The binder in this study covered a patch of cystathionine gamma-synthase, from Pseudomonadota, where a tryptophan-bearing helix lies beside a proline- and glycine-rich stretch and a short hydrophobic loop. Charged side chains border these greasy surfaces.

Target sequence: MKISVVSKQPPGGRCKLYMRFADAAAEVVGGRAELLYPVPRFPRPEEPLPPPPALLVDGKPVEPADGVILSPEEVCAAISAAGYDDDAAALLEILEAEQERMMEEWGGE

Starting minibinder, 63 residues long: SRRARDKREWDAIVAQLKAIRARLAGPLSAGERARLTYRRKLLFMRQVELADEHPGAFPGSHQ

The two are predicted to dock like this:
Amino acid sequence: MKISVVSKQPPGGRCKLYMRFADAAAEVVGGRAELLYPVPRFPRPEEPLPPPPALLVDGKPVEPADGVILSPEEVCAAISAAGYDDDAAALLEILEAEQERMMEEWGGE
Amino acid sequence: SRRARDKREWDAIVAQLKAIRARLAGPLSAGERARLTYRRKLLFMRQVELADEHPGAFPGSHQ
């Protein structure tokens, strides 16, 4: 399983969060995380990358329900839909812990 | 400037998050805990928006 993040350079706030989700999820599911930068000068007949920030599971974009930011629940659900049939509750806990850690870091010292 | 106003907003959010963390460490009703947890998440989402508008500008080196 491949979890991809489409990012600007430098990454914005959503991209930073999604990179944490992708790295943690890939470790749990035994997959790969990758970081993609869109190449606007490459015309393509294939499906283009979604605009940053975006998160993809096996090339399929995950859409946030609120249209703004993906939750740990949404990422976990997309990974389960892609065929991860092991402990989804443990995966969700790990993704929640990543978001929590970022909230603590941004909440000051 | 816009960056300066957004930096002030960021710093105000950090102060609020510190206050919420202190309250969450103490005794609370279940309803109060739920409200503070939700507020903390809303403030974080605002930080994410600010960081989107100013990439690399706010969270300094983690020490």

At the start, the binder's second helix supplied most of the contacts, reaching from the target's Glu100 past Trp106 to Arg14. The first helix and the tail loop touched the edges of the patch. All structures and effects on binding described here came from computer predictions, and none was measured. Each variant was built on the current lead, the best design up to that point, and compared with it.

The first substitution, W10Q, replaced Trp10 in the binder's first helix, which rested against the target's Trp106. The result was a large predicted loss, and the binder could no longer be placed reliably on the target. Glutamine is smaller and more polar than tryptophan, so it probably could not supply the broad surface that had helped cover the target's ring.

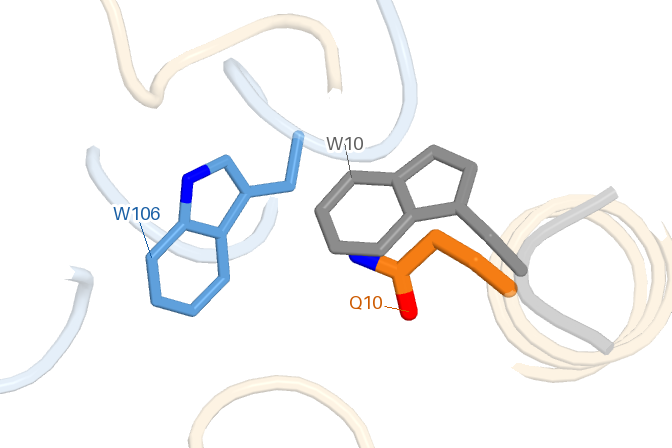
W10Q beside the target's Trp106, with the old side chain in gray, the new one in orange and the target in blue. Throughout, dashed lines are the polar contacts of just the one model drawn; some don't hold up in repeat predictions, and the text doesn't count them.

Next came K18F, R40G and Q47D together. Lys18 in the first helix had touched the target's Gly108. In the second helix, Arg40 had formed a salt bridge with the target's Glu100 and leaned on Met103, while Gln47 had lain against Trp106 and hydrogen-bonded to its backbone. Computed binding fell sharply, leaving no trustworthy model of the complex. Lost polar contacts or a helix loosened by glycine could be responsible, but the effects could not be separated.

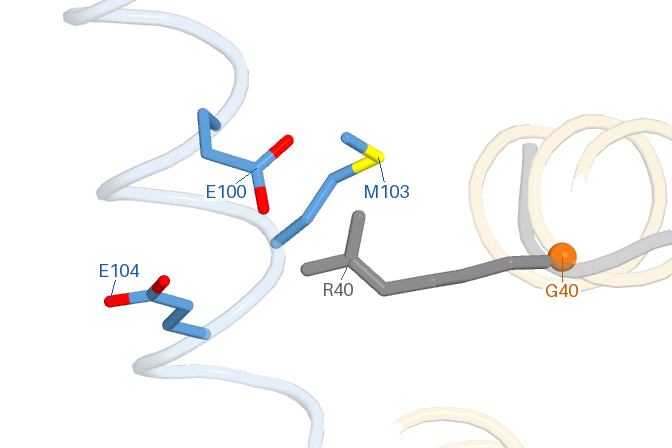
R40G near the target's Glu100, Met103 and Glu104, with the variant overlaid on the earlier design's pose.

Another variant combined R40Q, D52Y and P59I. Besides Arg40, the partner of the target's Glu100, it altered Asp52 in the second helix, which paired with the target's Arg14 and hydrogen-bonded to the backbone of Gly13 and Arg14. Pro59 in the tail had touched the target's Trp106. The combination was predicted to impair binding severely, and no clear binding mode emerged. Neutralizing charged anchors at both ends of the interface was a plausible cause.

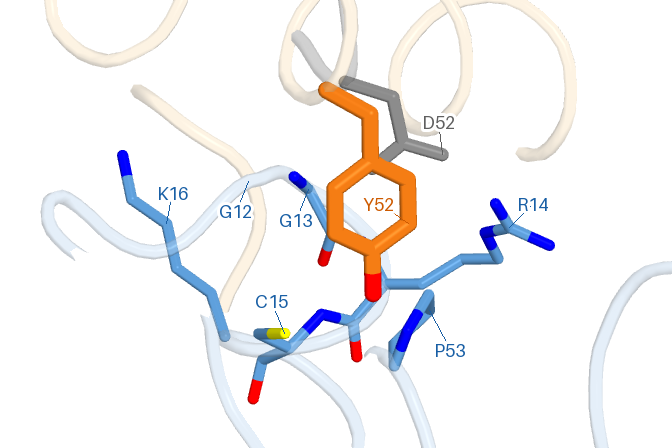
D52Y near the target's Gly13, Arg14 and Lys16, with the variant superimposed on the earlier design's pose.

Still on the starting design, L17K, M45L and G60H were made together. Leu17 in the first helix had sat against the target's Gly107, Met45 in the second had grazed Ile69, and Gly60 in the tail had no consistent partner. This brought a predicted gain, and the variant became the current lead. Lys17 hydrogen-bonded to the backbone of the target's Met103 and Gly107, Leu45 settled against Ile69, and His60 made no lasting contact. Lysine suits the exposed carbonyls at a helix end, and leucine suits a hydrophobic neighbor, so either may have helped.

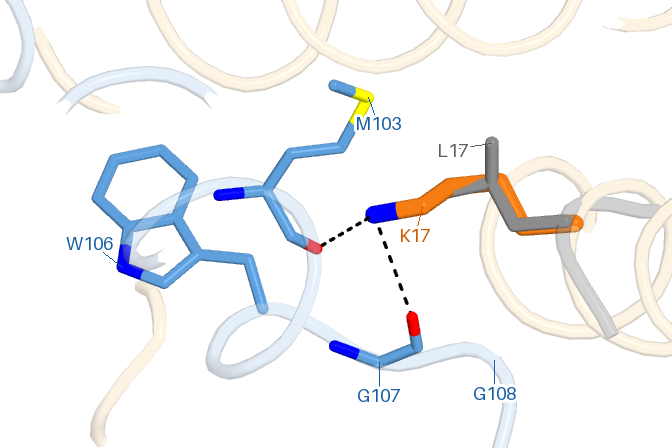
L17K alongside the target's Met103, Trp106, Gly107 and Gly108.

K17L reversed one of those substitutions, removing the backbone hydrogen bonds, while P55G replaced a tail proline that lay on the target's Pro10. The pair was expected to reduce affinity and was dropped. Leu17 returned to the target's Gly107, Gly55 only brushed Pro10, Pro11 and Lys16, and the binder's Pro59 came away from Trp106. Both the missing hydrogen bonds and a floppier tail may have contributed.

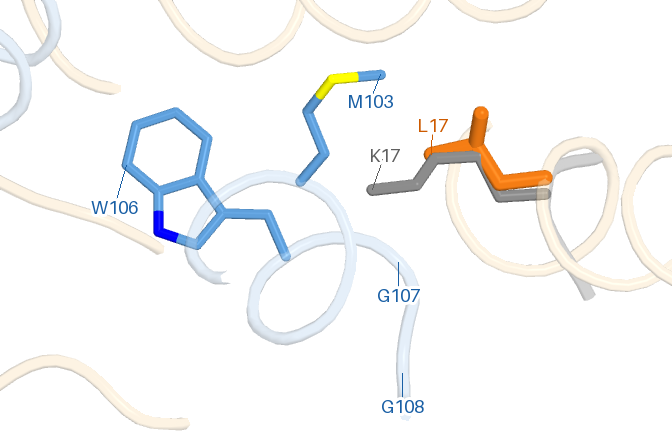
K17L with the target's Met103, Trp106, Gly107 and Gly108.

D52Y was then paired with P59Q, changing the aspartate that held the target's Gly13 and Arg14 and the proline that met Trp106. A heavy predicted loss followed, with no dependable placement of the binder. Tyrosine lacks aspartate's charge and compact shape, which may explain the result, although the proline substitution could also have mattered.

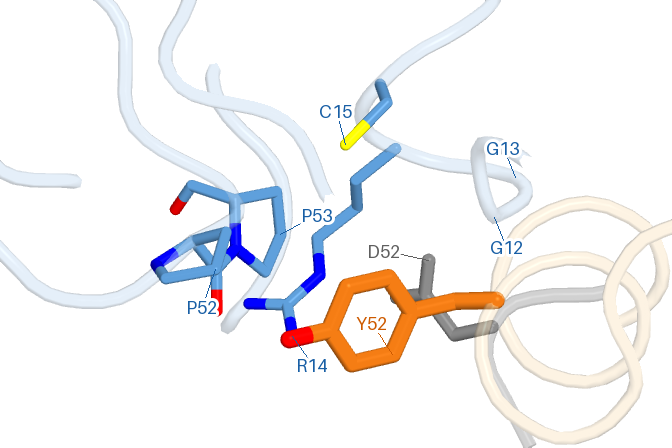
D52Y by the target's Gly12, Gly13, Arg14 and Cys15, with the variant overlaid on the earlier design's pose.

Glu49, in the binder's second helix, had only skimmed the target's Ile69 before the substitution E49L. Computed binding went up, and the leucine was carried forward. Leu49 lay against both Val68 and Ile69 of the target. These nonpolar side chains offer a carboxylate little, so a hydrophobic residue long enough to reach them was probably a better match.

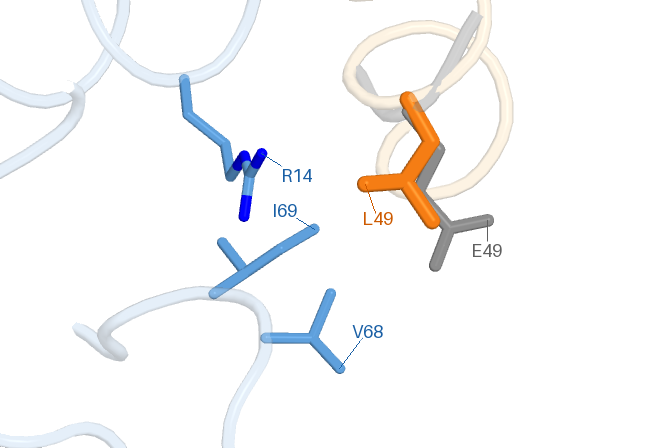
E49L next to the target's Arg14, Val68 and Ile69.

One position earlier, V48F enlarged a valine nestled among the target's Gly13, Arg14, Ile69 and Trp106. It was expected to reduce affinity greatly, and the modelled complex became unreliable. The space was apparently too tight for a phenyl ring, which would have pushed the binder's helix away from the surface.

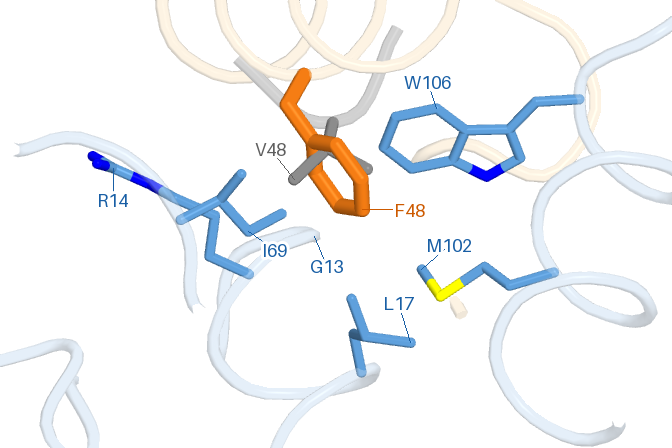
V48F among the target's Gly13, Arg14, Leu17, Ile69, Met102 and Trp106.

K18E and Q47F changed the lysine beside the target's Gly108 and the glutamine bonded to the backbone of Trp106. Predicted binding dropped steeply, with no convincing arrangement of the two proteins. Phenylalanine cannot make glutamine's side-chain hydrogen bond, and glutamate would bring negative charge near the target's acidic end. Either might have done the damage.

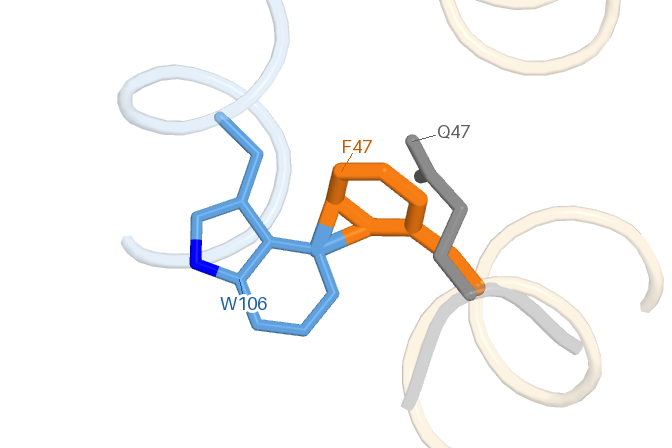
Q47F beside the target's Trp106.

V48Q and D52Q put glutamine in place of both the enclosed valine and the aspartate paired with the target's Arg14. The predicted loss was large, and the binder's position was left uncertain. Like phenylalanine, glutamine may have been too big for position 48, and at position 52 it could not preserve the salt bridge.

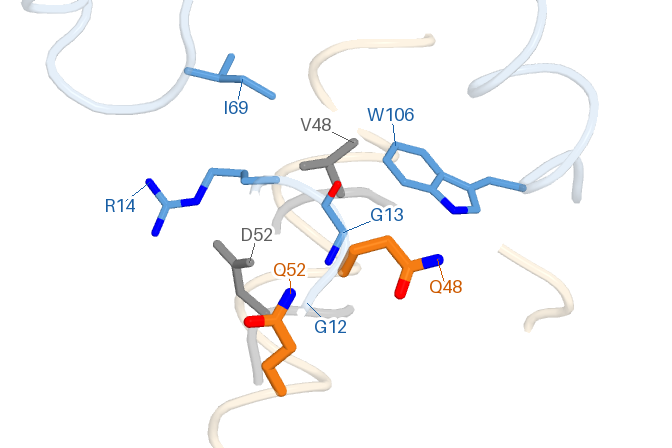
V48Q and D52Q with the target's Gly12, Gly13, Arg14, Ile69 and Trp106.

L49V shortened the leucine that covered the target's Val68 and Ile69. This was predicted to impair binding, so Leu49 stayed. Valine hardly reached either residue, suggesting that length mattered here along with hydrophobicity. Elsewhere, the binder's Arg21 gained a salt bridge to Glu109 and Asp52 closed against Gly13, while Arg40 and Phe44 lost contacts with the target's Glu104 and Leu17, respectively.

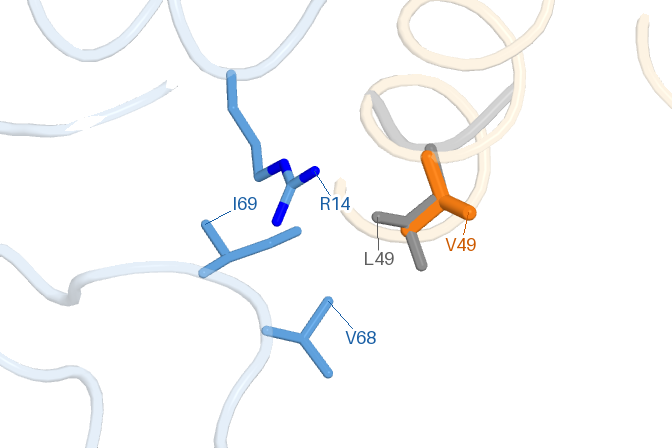
L49V near the target's Arg14, Val68 and Ile69.

In the first helix, R21V removed an arginine that formed a salt bridge with the target's Glu104 and touched Glu109. The substitution was expected to enhance affinity and joined the current lead. Val21 had no stable contact with the target in this model, and the binder's Arg40 also lost its bridge to Glu104. The contacts did not explain the gain.

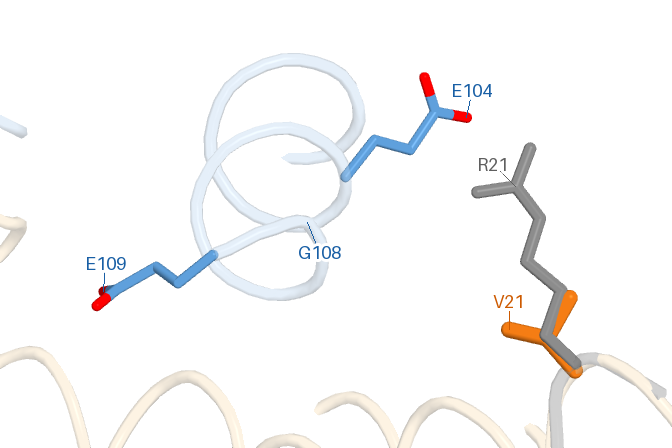
R21V with the target's Glu104, Gly108 and Glu109.

P59N changed only the tail proline that rested on the target's Trp106. Computed binding went down, and the proline was retained. Asn59 found no regular partner, although the binder's Lys18 picked up the target's Gly108 and Arg40 paired with Glu109. Proline's rigid, nonpolar ring probably covered the tryptophan better than a polar side chain could.

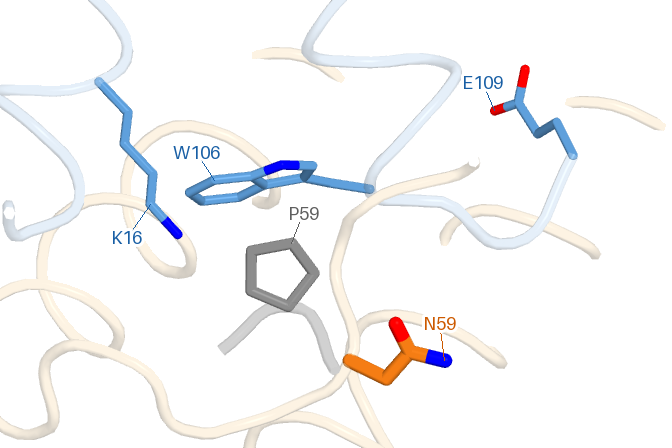
P59N with the target's Lys16, Trp106 and Glu109.

V14I and G56V enlarged a first-helix valine that touched the target's Gly107 and a tail glycine that brushed Pro10 and Pro11. Together they were predicted to improve binding, and both were kept. Ile14 still met Gly107 and Val56 only grazed Pro10, while the binder's Lys18 gained contact with Gly108 and Arg40 bridged to Glu109. Those same contacts had appeared with P59N, so they were an incomplete explanation. Fuller packing or a stiffer tail may have helped.

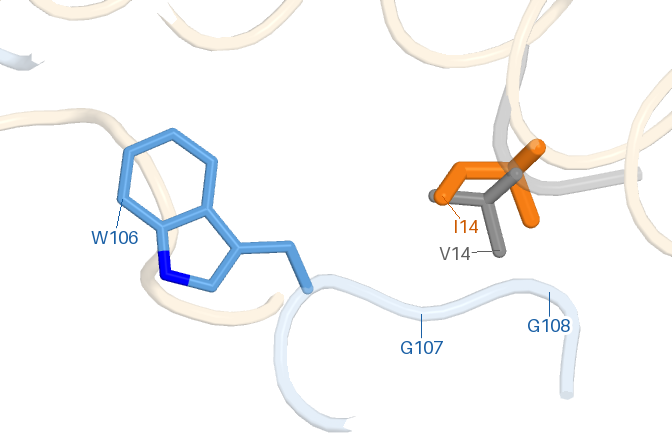
V14I beside the target's Trp106, Gly107 and Gly108.

P55G was then made alone, removing the ring that lay against the target's Pro10. It produced a large predicted loss. Gly55 kept no hold on the target, and the binder's Pro59 again left Trp106. Since this happened in both variants carrying P55G, Pro55 probably helped position the rest of the tail.

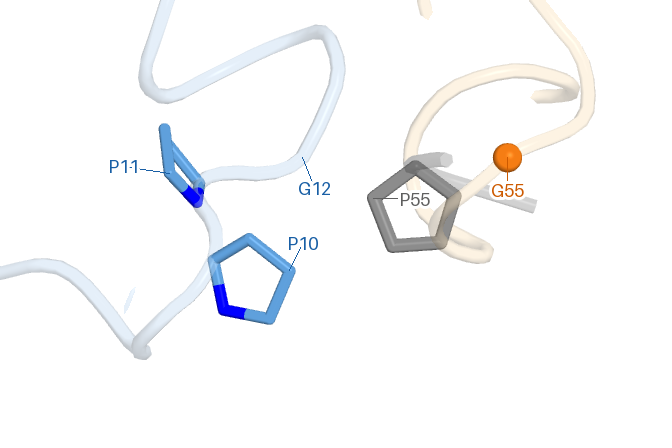
P55G near the target's Pro10, Pro11 and Gly12.

R40F, Q47M and D52A made the second helix more hydrophobic. The original side chains had bonded to the target's Glu100 and Glu109, to the backbone of Trp106, and to Gly13 and Arg14, respectively. Computed binding plunged, and no credible complex remained. Nonpolar replacements presumably could not stand in for those bonds, though each substitution's share was unknown.

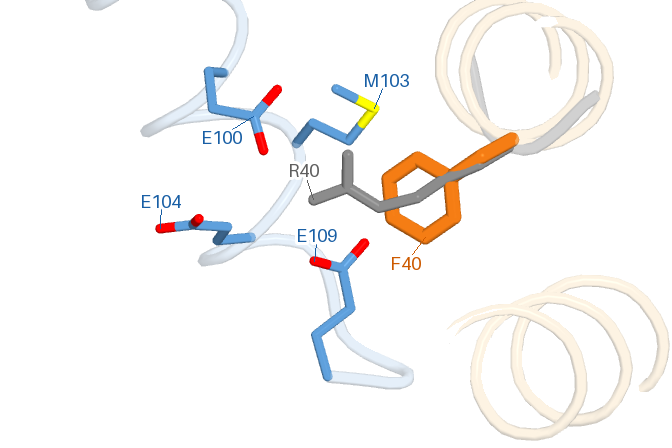
R40F near the target's Glu100, Met103, Glu104 and Glu109, with the variant superimposed on the earlier design's pose.

The best design overall carried V14I, L17K, R21V, M45L, E49L, G56V and G60H. It showed a large predicted gain over the start, with a confidently modelled interface in which the binder's Lys17 also formed a salt bridge with the target's Glu109, and Val21 now touched that glutamate.

Final sequence: SRRARDKREWDAIIAQKKAIVARLAGPLSAGERARLTYRRKLLFLRQVLLADEHPVAFPHSHQ

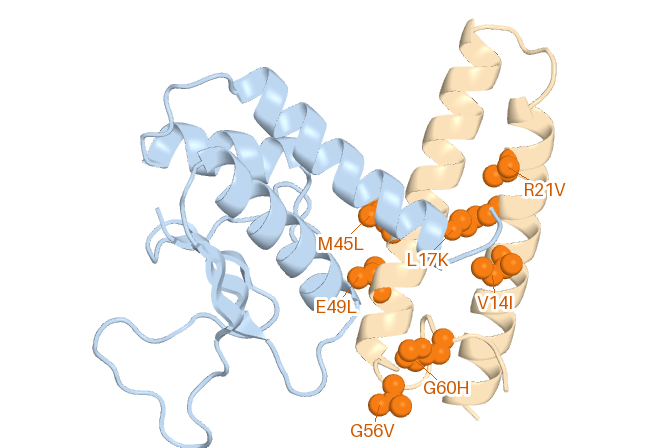
The whole final complex, with the target in pale blue, the binder in pale orange and the side chains that differ from the start as orange spheres.

For this target, the predictions favored a binder that surrounds Trp106, here using Trp10, Phe44, Gln47, Ala51 and Pro59. Single substitutions supported a large aromatic ring at binder position 10, a compact hydrophobic residue at 48, and prolines at 55 and 59. Against the target's Val68 and Ile69, leucine at 49 did better than either glutamate or the shorter valine, and Leu45 extended the same nonpolar patch.

Around that core, the favored designs matched the target's charges and exposed backbone: Asp52 for Gly13 and Arg14, Arg40 for Glu100, Gln47 for the backbone of Trp106, and Lys17 for the end of that helix. These binder positions were only changed in combinations, so their individual importance is less certain. The predictions argued against crowding position 48, putting glycine at 55, trading the rings at 10 and 59 for polar side chains, or stripping several polar anchors from the second helix at once.